A lone tyrosine stands among the methionines, leucines and polar side chains of a largely helical site on GH15859, a protein from Schizophora flies. A 63-residue minibinder faces this site with two of its helices.

Target sequence: MCKTKLQNFFELLSFPTKFAVPTQELTQRFRQLQARVHPDKYSNKTSREQTNSADWSSLINKAYKTLSAPVERGQYILQLEGEAMPQDNSALNTTFLMAMMERNEEVEEAADSATLEQLNTQIVKELEYNAKKLTTQFDSNDLLAIKQTLVEMKYLLSIQSSIKKKQQQLLSSS

Starting binder sequence: QQHFDFTEEQEFQYFLAQDFWAAYKKLDPESEEGRAIKRALDKLRAYLASQGLEAAFEQVLAQ

Predicted complex (target, then binder):
Amino acid sequence: MCKTKLQNFFELLSFPTKFAVPTQELTQRFRQLQARVHPDKYSNKTSREQTNSADWSSLINKAYKTLSAPVERGQYILQLEGEAMPQDNSALNTTFLMAMMERNEEVEEAADSATLEQLNTQIVKELEYNAKKLTTQFDSNDLLAIKQTLVEMKYLLSIQSSIKKKQQQLLSSS
Amino acid sequence: QQHFDFTEEQEFQYFLAQDFWAAYKKLDPESEEGRAIKRALDKLRAYLASQGLEAAFEQVLAQ
Repeated sequence: MCKTKLQNFFELLSFPTKFAVPTQELTQRFRQLQARVHPDKYSNKTSREQTNSADWSSLINKAYKTLSAPVERGQYILQLEGEAMPQDNSALNTTFLMAMMERNEEVEEAADSATLEQLNTQIVKELEYNAKKLTTQFDSNDLLAIKQTLVEMKYLLSIQSSIKKKQQQLLSSS
Repeated sequence: QQHFDFTEEQEFQYFLAQDFWAAYKKLDPESEEGRAIKRALDKLRAYLASQGLEAAFEQVLAQ
């Protein structure tokens, strides 16, 4: 009989394994756990105790990072269920793929920071909408839809990264 | 199977090419959608070739 151990990041942070996570409570739990195990509190301890503290702190950081972001959280849940992200996205809507090409061109053509901020606002709203879709899709265990929505969000995040990079290139306002 | 060191933009275009190719293989190439995807694939090929990455596009087509 296998003994029961902490099986995943949700258990580590004391949350049910669900896509919908209360983000304020997640952050509060993270801070509480880090305050107890952070290696700075073990500087006067044995080498073994310092190593154990650092290992726990690193694990808690990884759990928080993974569960804080909707795409990382969704991918993690699929991983726990034995589902890989698709290598073949043939079920994606070609209208969506065309829109991603057009959005990327809009970012490349943008000439000022105000235009980039407007594009970023649009991307943020779409990411929020898709995170709500994920909640419904996980509740109904619609694995195909979950995977499609995650791929779509990864494209949106890539465009957002490009926006932030180009904003840096146009120099900061200060 | 060749590994490529992509910039972020090249990676975006490469993954987009993979997804368009996957969709294209399942569609009638003479359909309106098939022809639109072919035009998109032609643009992606031209971009990757301009970056010296035509071999990456050929790797997509081999999948």

The tyrosine is the target's Y155. The binder's first helix runs past it and across L97, M100 and M101, while the second lies along T94, M98 and E105. Throughout, residues numbered 88 or higher are the target's, and the rest are the binder's. Each mutant is made from the best design so far, called the baseline, and compared with it. All structures and effects here are a structural model's predictions, plausible but untested by experiment.

## L16Y and F20W

Two nonpolar residues on the binder's first helix are enlarged. L16 rests against the target's L97, M101 and Y155, and F20 against L97, M98 and M101.

The pair is predicted to be very harmful, and the binder can no longer be placed reliably on the target. Bigger rings may crowd a surface that is already closely fitted, though either change could be responsible. The starting design remains the baseline.

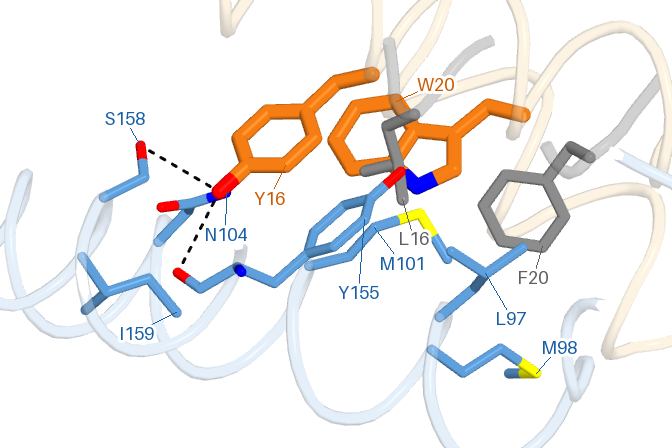
L16Y and F20W near the target's L97, M98, M101 and Y155, with old side chains in gray, new ones in orange and target residues in blue. The close-ups each come from a single predicted structure, whose polar contacts are dashed; the discussion ignores those that don't recur across predictions.

## E8L and I37H

The binder's E8 hydrogen-bonds to the target's S161, and I37, on the second helix, leans against T94.

This mutant is also predicted to be very harmful, with no dependable binding arrangement, and is set aside. A leucine side chain cannot hydrogen-bond, and histidine puts a polar ring where a nonpolar contact was. Either loss, or both, could account for the result.

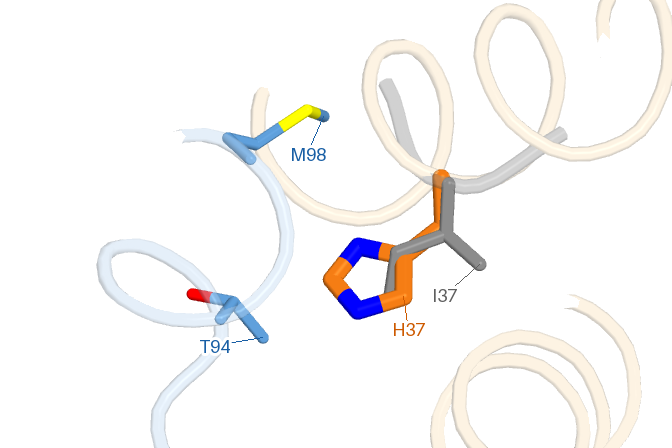
I37H beside the target's T94 and M98.

## E9R and F20Y

The binder's E9 hydrogen-bonds to N104 but sits close to another negative charge, the target's E108. Arginine reverses the charge at position 9, while tyrosine adds a hydroxyl to F20, which touches L97, M98 and M101.

Together the changes are predicted to do great harm, leaving the binder's position uncertain, and neither is kept. Since arginine should complement E108, suspicion falls on a hydroxyl pressed into nonpolar surroundings. The long arginine could also fit poorly, however.

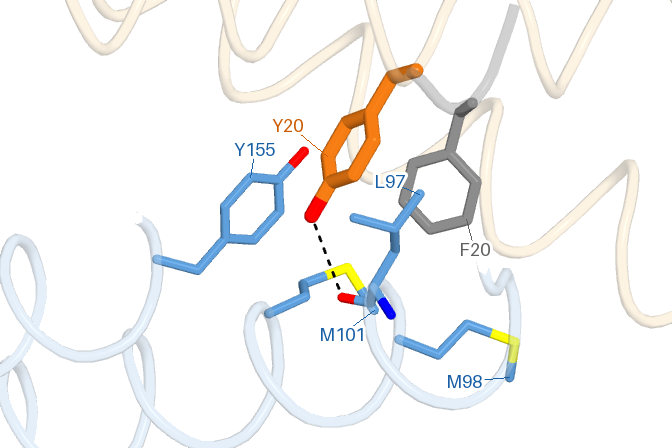
F20Y with the target's L97, M98, M101 and Y155.

## E9D and L16Y

Aspartate shortens the binder's E9, the partner of N104, and keeps its charge. Tyrosine again replaces L16 against L97, M101 and Y155.

The predicted effect is severely harmful, and no trustworthy complex forms in the model. Both mutants carrying L16Y fare badly, which suggests that tyrosine is too large or too polar here, although neither tests it alone. The baseline stands.

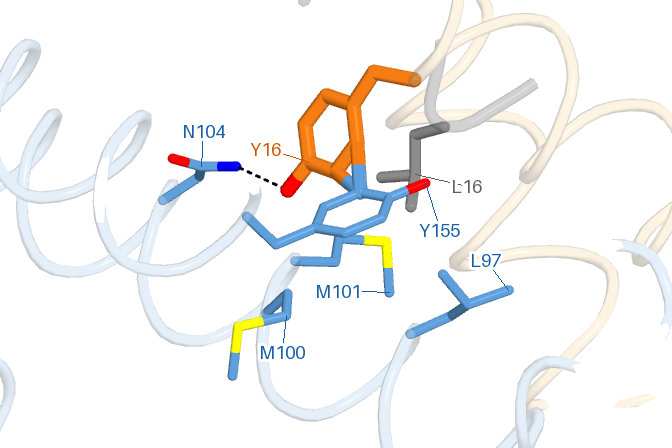
L16Y among the target's L97, M100, M101, N104 and Y155.

## L16P and K26R

Now proline takes the place of L16 beside L97, M101 and Y155. Arginine replaces K26, which lies against the target's S90 and hydrogen-bonds to it.

This combination is predicted to be highly harmful and is dropped, as the binder finds no clear placement. Proline is the likelier cause: it lacks the backbone amide hydrogen that a helix relies on, and may distort the very segment that faces the target. K26R is chemically milder.

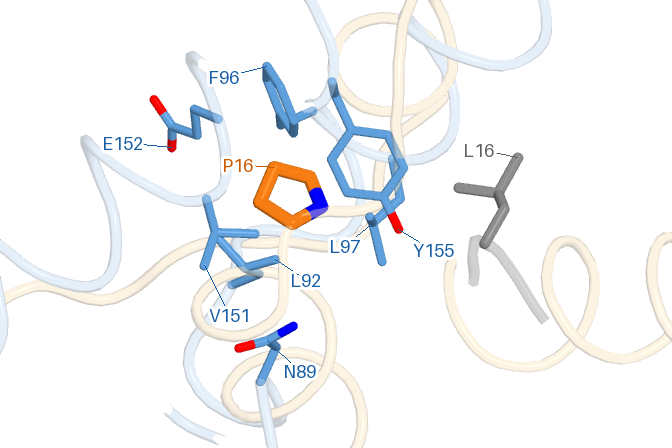
L16P, with the mutant laid onto the baseline's pose, near the target's L92, L97 and Y155.

## E9D and Y14E

The binder's E9, next to N104 and E108, is shortened again. Y14, which has no lasting contact with the target, becomes glutamate.

A large harmful effect is predicted, with no reliable pose, so the baseline is unchanged. Aspartate may reach N104 less well while still being repelled by E108. Y14 may instead matter by supporting the binder's own fold, which contacts with the target cannot reveal.

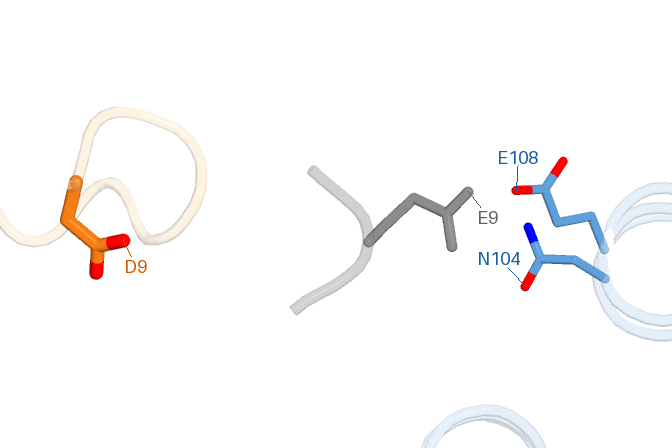
E9D, with the mutant laid onto the baseline's pose, beside the target's N104 and E108.

## A36F

On the binder's second helix, A36 only grazes the target's M98. Phenylalanine adds a ring to its small side chain.

This single change is predicted to be very harmful and is rejected. The modelled binder loses its defined seat, probably because the ring has too little room. A faint contact need not mean that there is a cavity to fill.

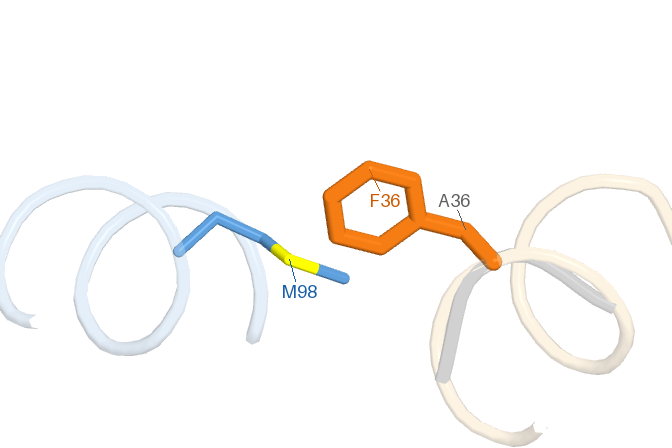
A36F, with the mutant laid onto the baseline's pose, next to the target's M98.

## E9N and F15Q

Both changes introduce neutral amides. The binder's E9 hydrogen-bonds to N104 near the like charge of E108, and F15 is linked to Y155 by a backbone hydrogen bond.

The pair is predicted to be helpful, and this mutant becomes the baseline. N9 keeps a hydrogen bond to N104 without bringing a negative charge near E108. Q15 retains the backbone bond and also settles against Y155. Relief of repulsion and a closer fit to the tyrosine are both plausible reasons, and their shares cannot be separated.

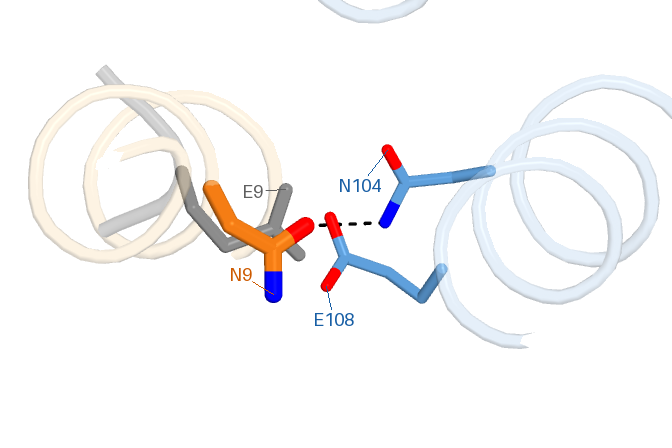
E9N with the target's N104 and E108.

## Q2L and H3Y

Q2 and H3 lie in the loop at the binder's N terminus, and neither touches the target consistently.

The changes are predicted to be harmless, but bring no gain and are not carried forward. L2 and Y3 make no steady contact either, so their more hydrophobic side chains presumably have nothing to cover.

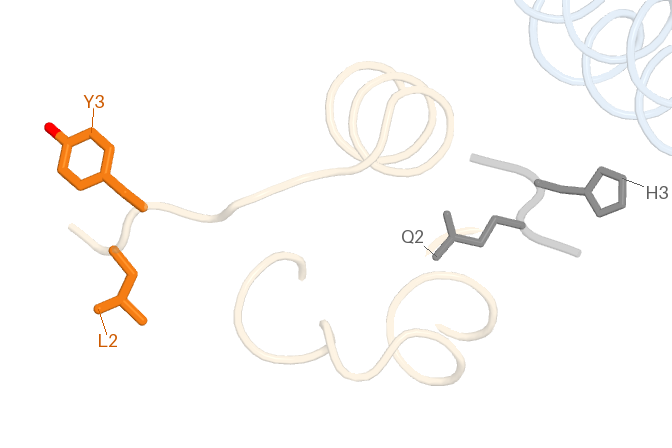
Q2L and H3Y, with the baseline laid onto the mutant's pose and no target residue near enough to draw.

## F4W

In the same loop, F4 has no regular partner on the target. Tryptophan gives it a larger ring system.

The mutant is predicted to be about neutral, and the baseline keeps F4. W4 does not engage the target either, which likely explains why the extra bulk matters little.

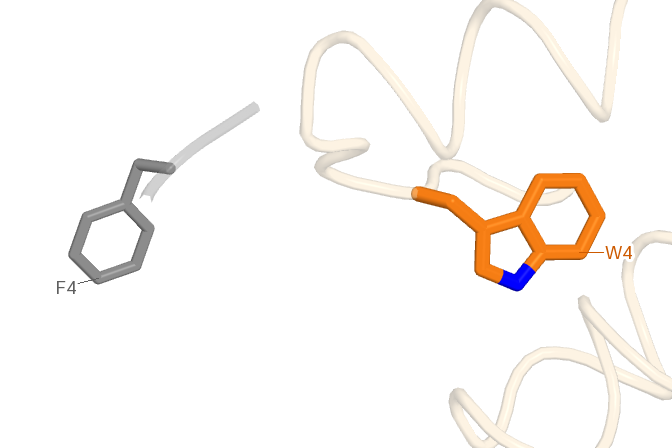
F4W, with the baseline laid onto the mutant's pose and no target residue within drawing range.

## F4L

The same phenylalanine, away from the interface, now becomes the smaller leucine.

This too is predicted to be harmless, and the baseline stays as it is. L4 gains no steady contact. With a larger and a smaller residue both tolerated, position 4 appears to have little bearing on predicted binding.

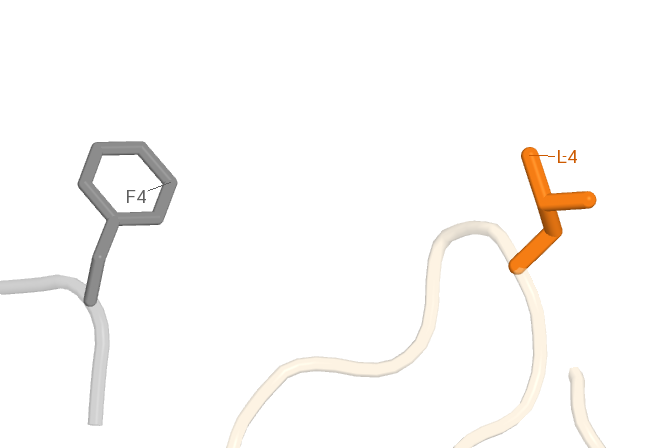
F4L, with the baseline laid onto the mutant's pose and no target residue close enough to show.

## F12T and D19E

The binder's F12 nestles among M100, N104, Y155, S158 and I159. D19 touches L97 and hydrogen-bonds to Y155.

Changing both is predicted to be very harmful, leaving no well-defined complex, and the mutant is discarded. Threonine may be too small and polar to cover the patch around I159. The extra methylene of glutamate could also push the acid out of line with Y155, even though the charge is conserved.

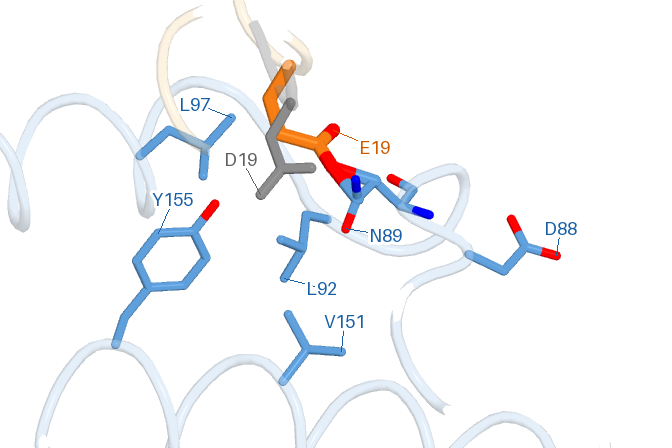
D19E near the target's D88, N89, L97 and Y155.

## E8Y and A22M

In the current baseline, E8 only brushes the target's S161 and K165, and A22 is just within reach of D88 and N89. Both receive larger side chains.

The result is predicted to be harmful, and neither change is kept. Yet Y8 lies against S158, S161 and S162 and hydrogen-bonds to the backbone of S158, while M22 meets D88. These contacts do not explain the decline, a reminder that touching more of the target does not ensure a better design.

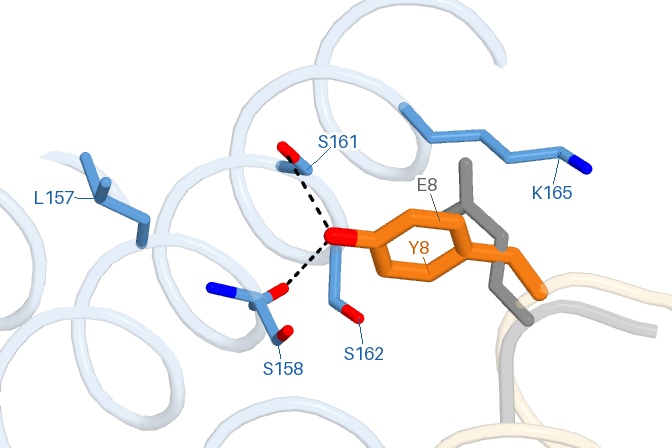
E8Y alongside the target's S158, S161, S162 and K165.

## F12I and L44M

Isoleucine replaces F12 amid M100, N104, Y155, S158 and I159. On the second helix, methionine replaces L44, which touches M101.

These changes are predicted to be helpful, and both join the baseline. I12 keeps contact with N104, S158 and I159, and M44 stays on M101. Elsewhere, the binder's E8 now reaches S162 and K165 and hydrogen-bonds to the S162 backbone, while A40 loses touch with M98. A smaller but still nonpolar residue at position 12 may let the helix sit closer, and flexible methionine may adapt well to M101. Neither change can be credited alone.

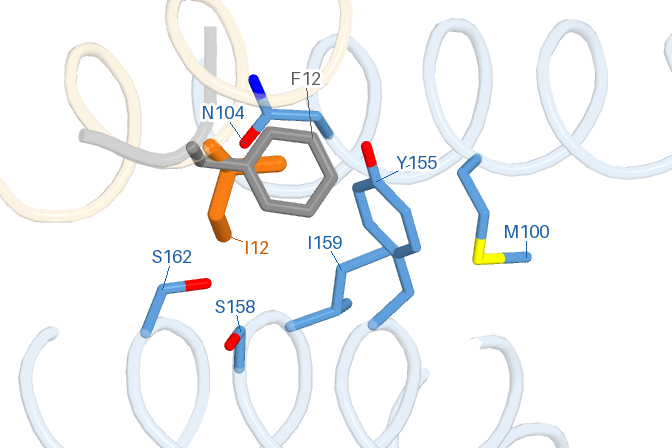
F12I among the target's M100, N104, Y155, S158 and I159.

## E8T and L16F

The binder's E8 now lies along S161, S162 and K165, hydrogen-bonding to S161 and the backbone of S162. L16 fits among L97, M100, M101 and Y155, with a backbone hydrogen bond to the tyrosine.

The mutant is predicted to be very harmful and is not retained. T8 only rests against S162, without the hydrogen bonds. F16 gains N104 but gives up L97 and the bond to Y155. Nearby, N9 loses a backbone hydrogen bond to N104, and I12 parts from N104 and I159. The ring may wedge the helix outward, while threonine seems too short to hold its end in place.

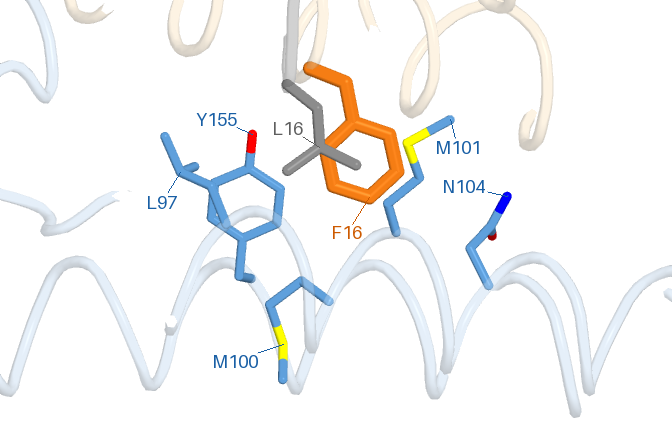
L16F with the target's L97, M100, M101, N104 and Y155.

## F20I and E33Y

In this baseline, F20 covers L97 and M98. E33, on the second helix, touches the target's T94 and hydrogen-bonds to it.

A harmful effect is predicted, so both original residues stay. I20 reaches L97 but not M98, and Y33 keeps a hydrogen bond to T94 without fitting snugly against it. The binder's A40 also shifts from M101 to M98. Thinner coverage of this target helix is a likely reason, and either change may contribute.

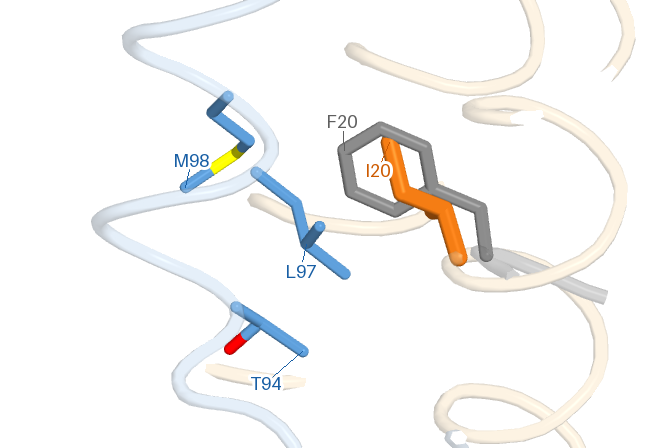
F20I beside the target's T94, L97 and M98.

## A23K

The binder's A23 sits against S90, in a loop of the target. Lysine replaces its methyl group with a long chain ending in a positive charge.

The change is predicted to be helpful and enters the baseline. K23 lies along S90 and T94, hydrogen-bonding to T94 and to the backbones of S90 and L92, and A40 regains contact with M98. Because this change comes alone, the benefit can be assigned to it. Lysine probably suits the spot by being long enough to offer its amino group to the loop's backbone oxygens.

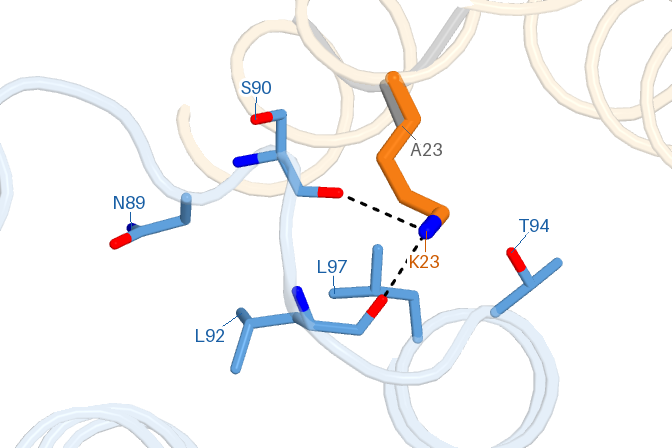
A23K with the target's N89, S90, L92 and T94.

## What the predictions favor

The best design carries E9N, F12I, F15Q, A23K and L44M. It is predicted to be far better than the start, with a confidently modelled interface.

Final binder sequence: QQHFDFTENQEIQYQLAQDFWAKYKKLDPESEEGRAIKRALDKMRAYLASQGLEAAFEQVLAQ

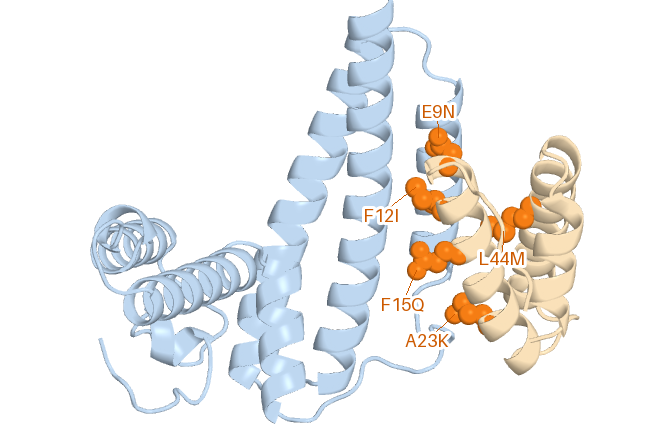
The whole final complex, with the target in pale blue, the binder in pale orange and side chains that differ from the start as orange spheres.

The predictions favor a closely sized nonpolar center on the binder's first helix: isoleucine at position 12 against I159, leucine at 16 among L97, M100, M101 and Y155, and phenylalanine at 20 over L97 and M98. From the second helix, A40 and M44 help cover the target's methionines, and position 36 is better left small.

Around that center, they favor polar side chains of suitable reach. The binder's Q15 and D19 engage Y155, neutral N9 bonds to N104, and E8 holds S161 and S162. K23 and K26 meet the target's loop around S90, E33 bonds to T94, and salt bridges link K26 to D88 and K43 to E105.

They disfavor a bulky ring at position 36. On the weaker evidence of paired changes, they also argue against rings or proline at 16, threonine at 12, an acid at 9 beside E108, and the tested replacements for E8 and F20. The N-terminal loop tolerates the changes tried but offers no predicted gain, so attention belongs on the fit of the nonpolar center and the hydrogen bonds at its rim.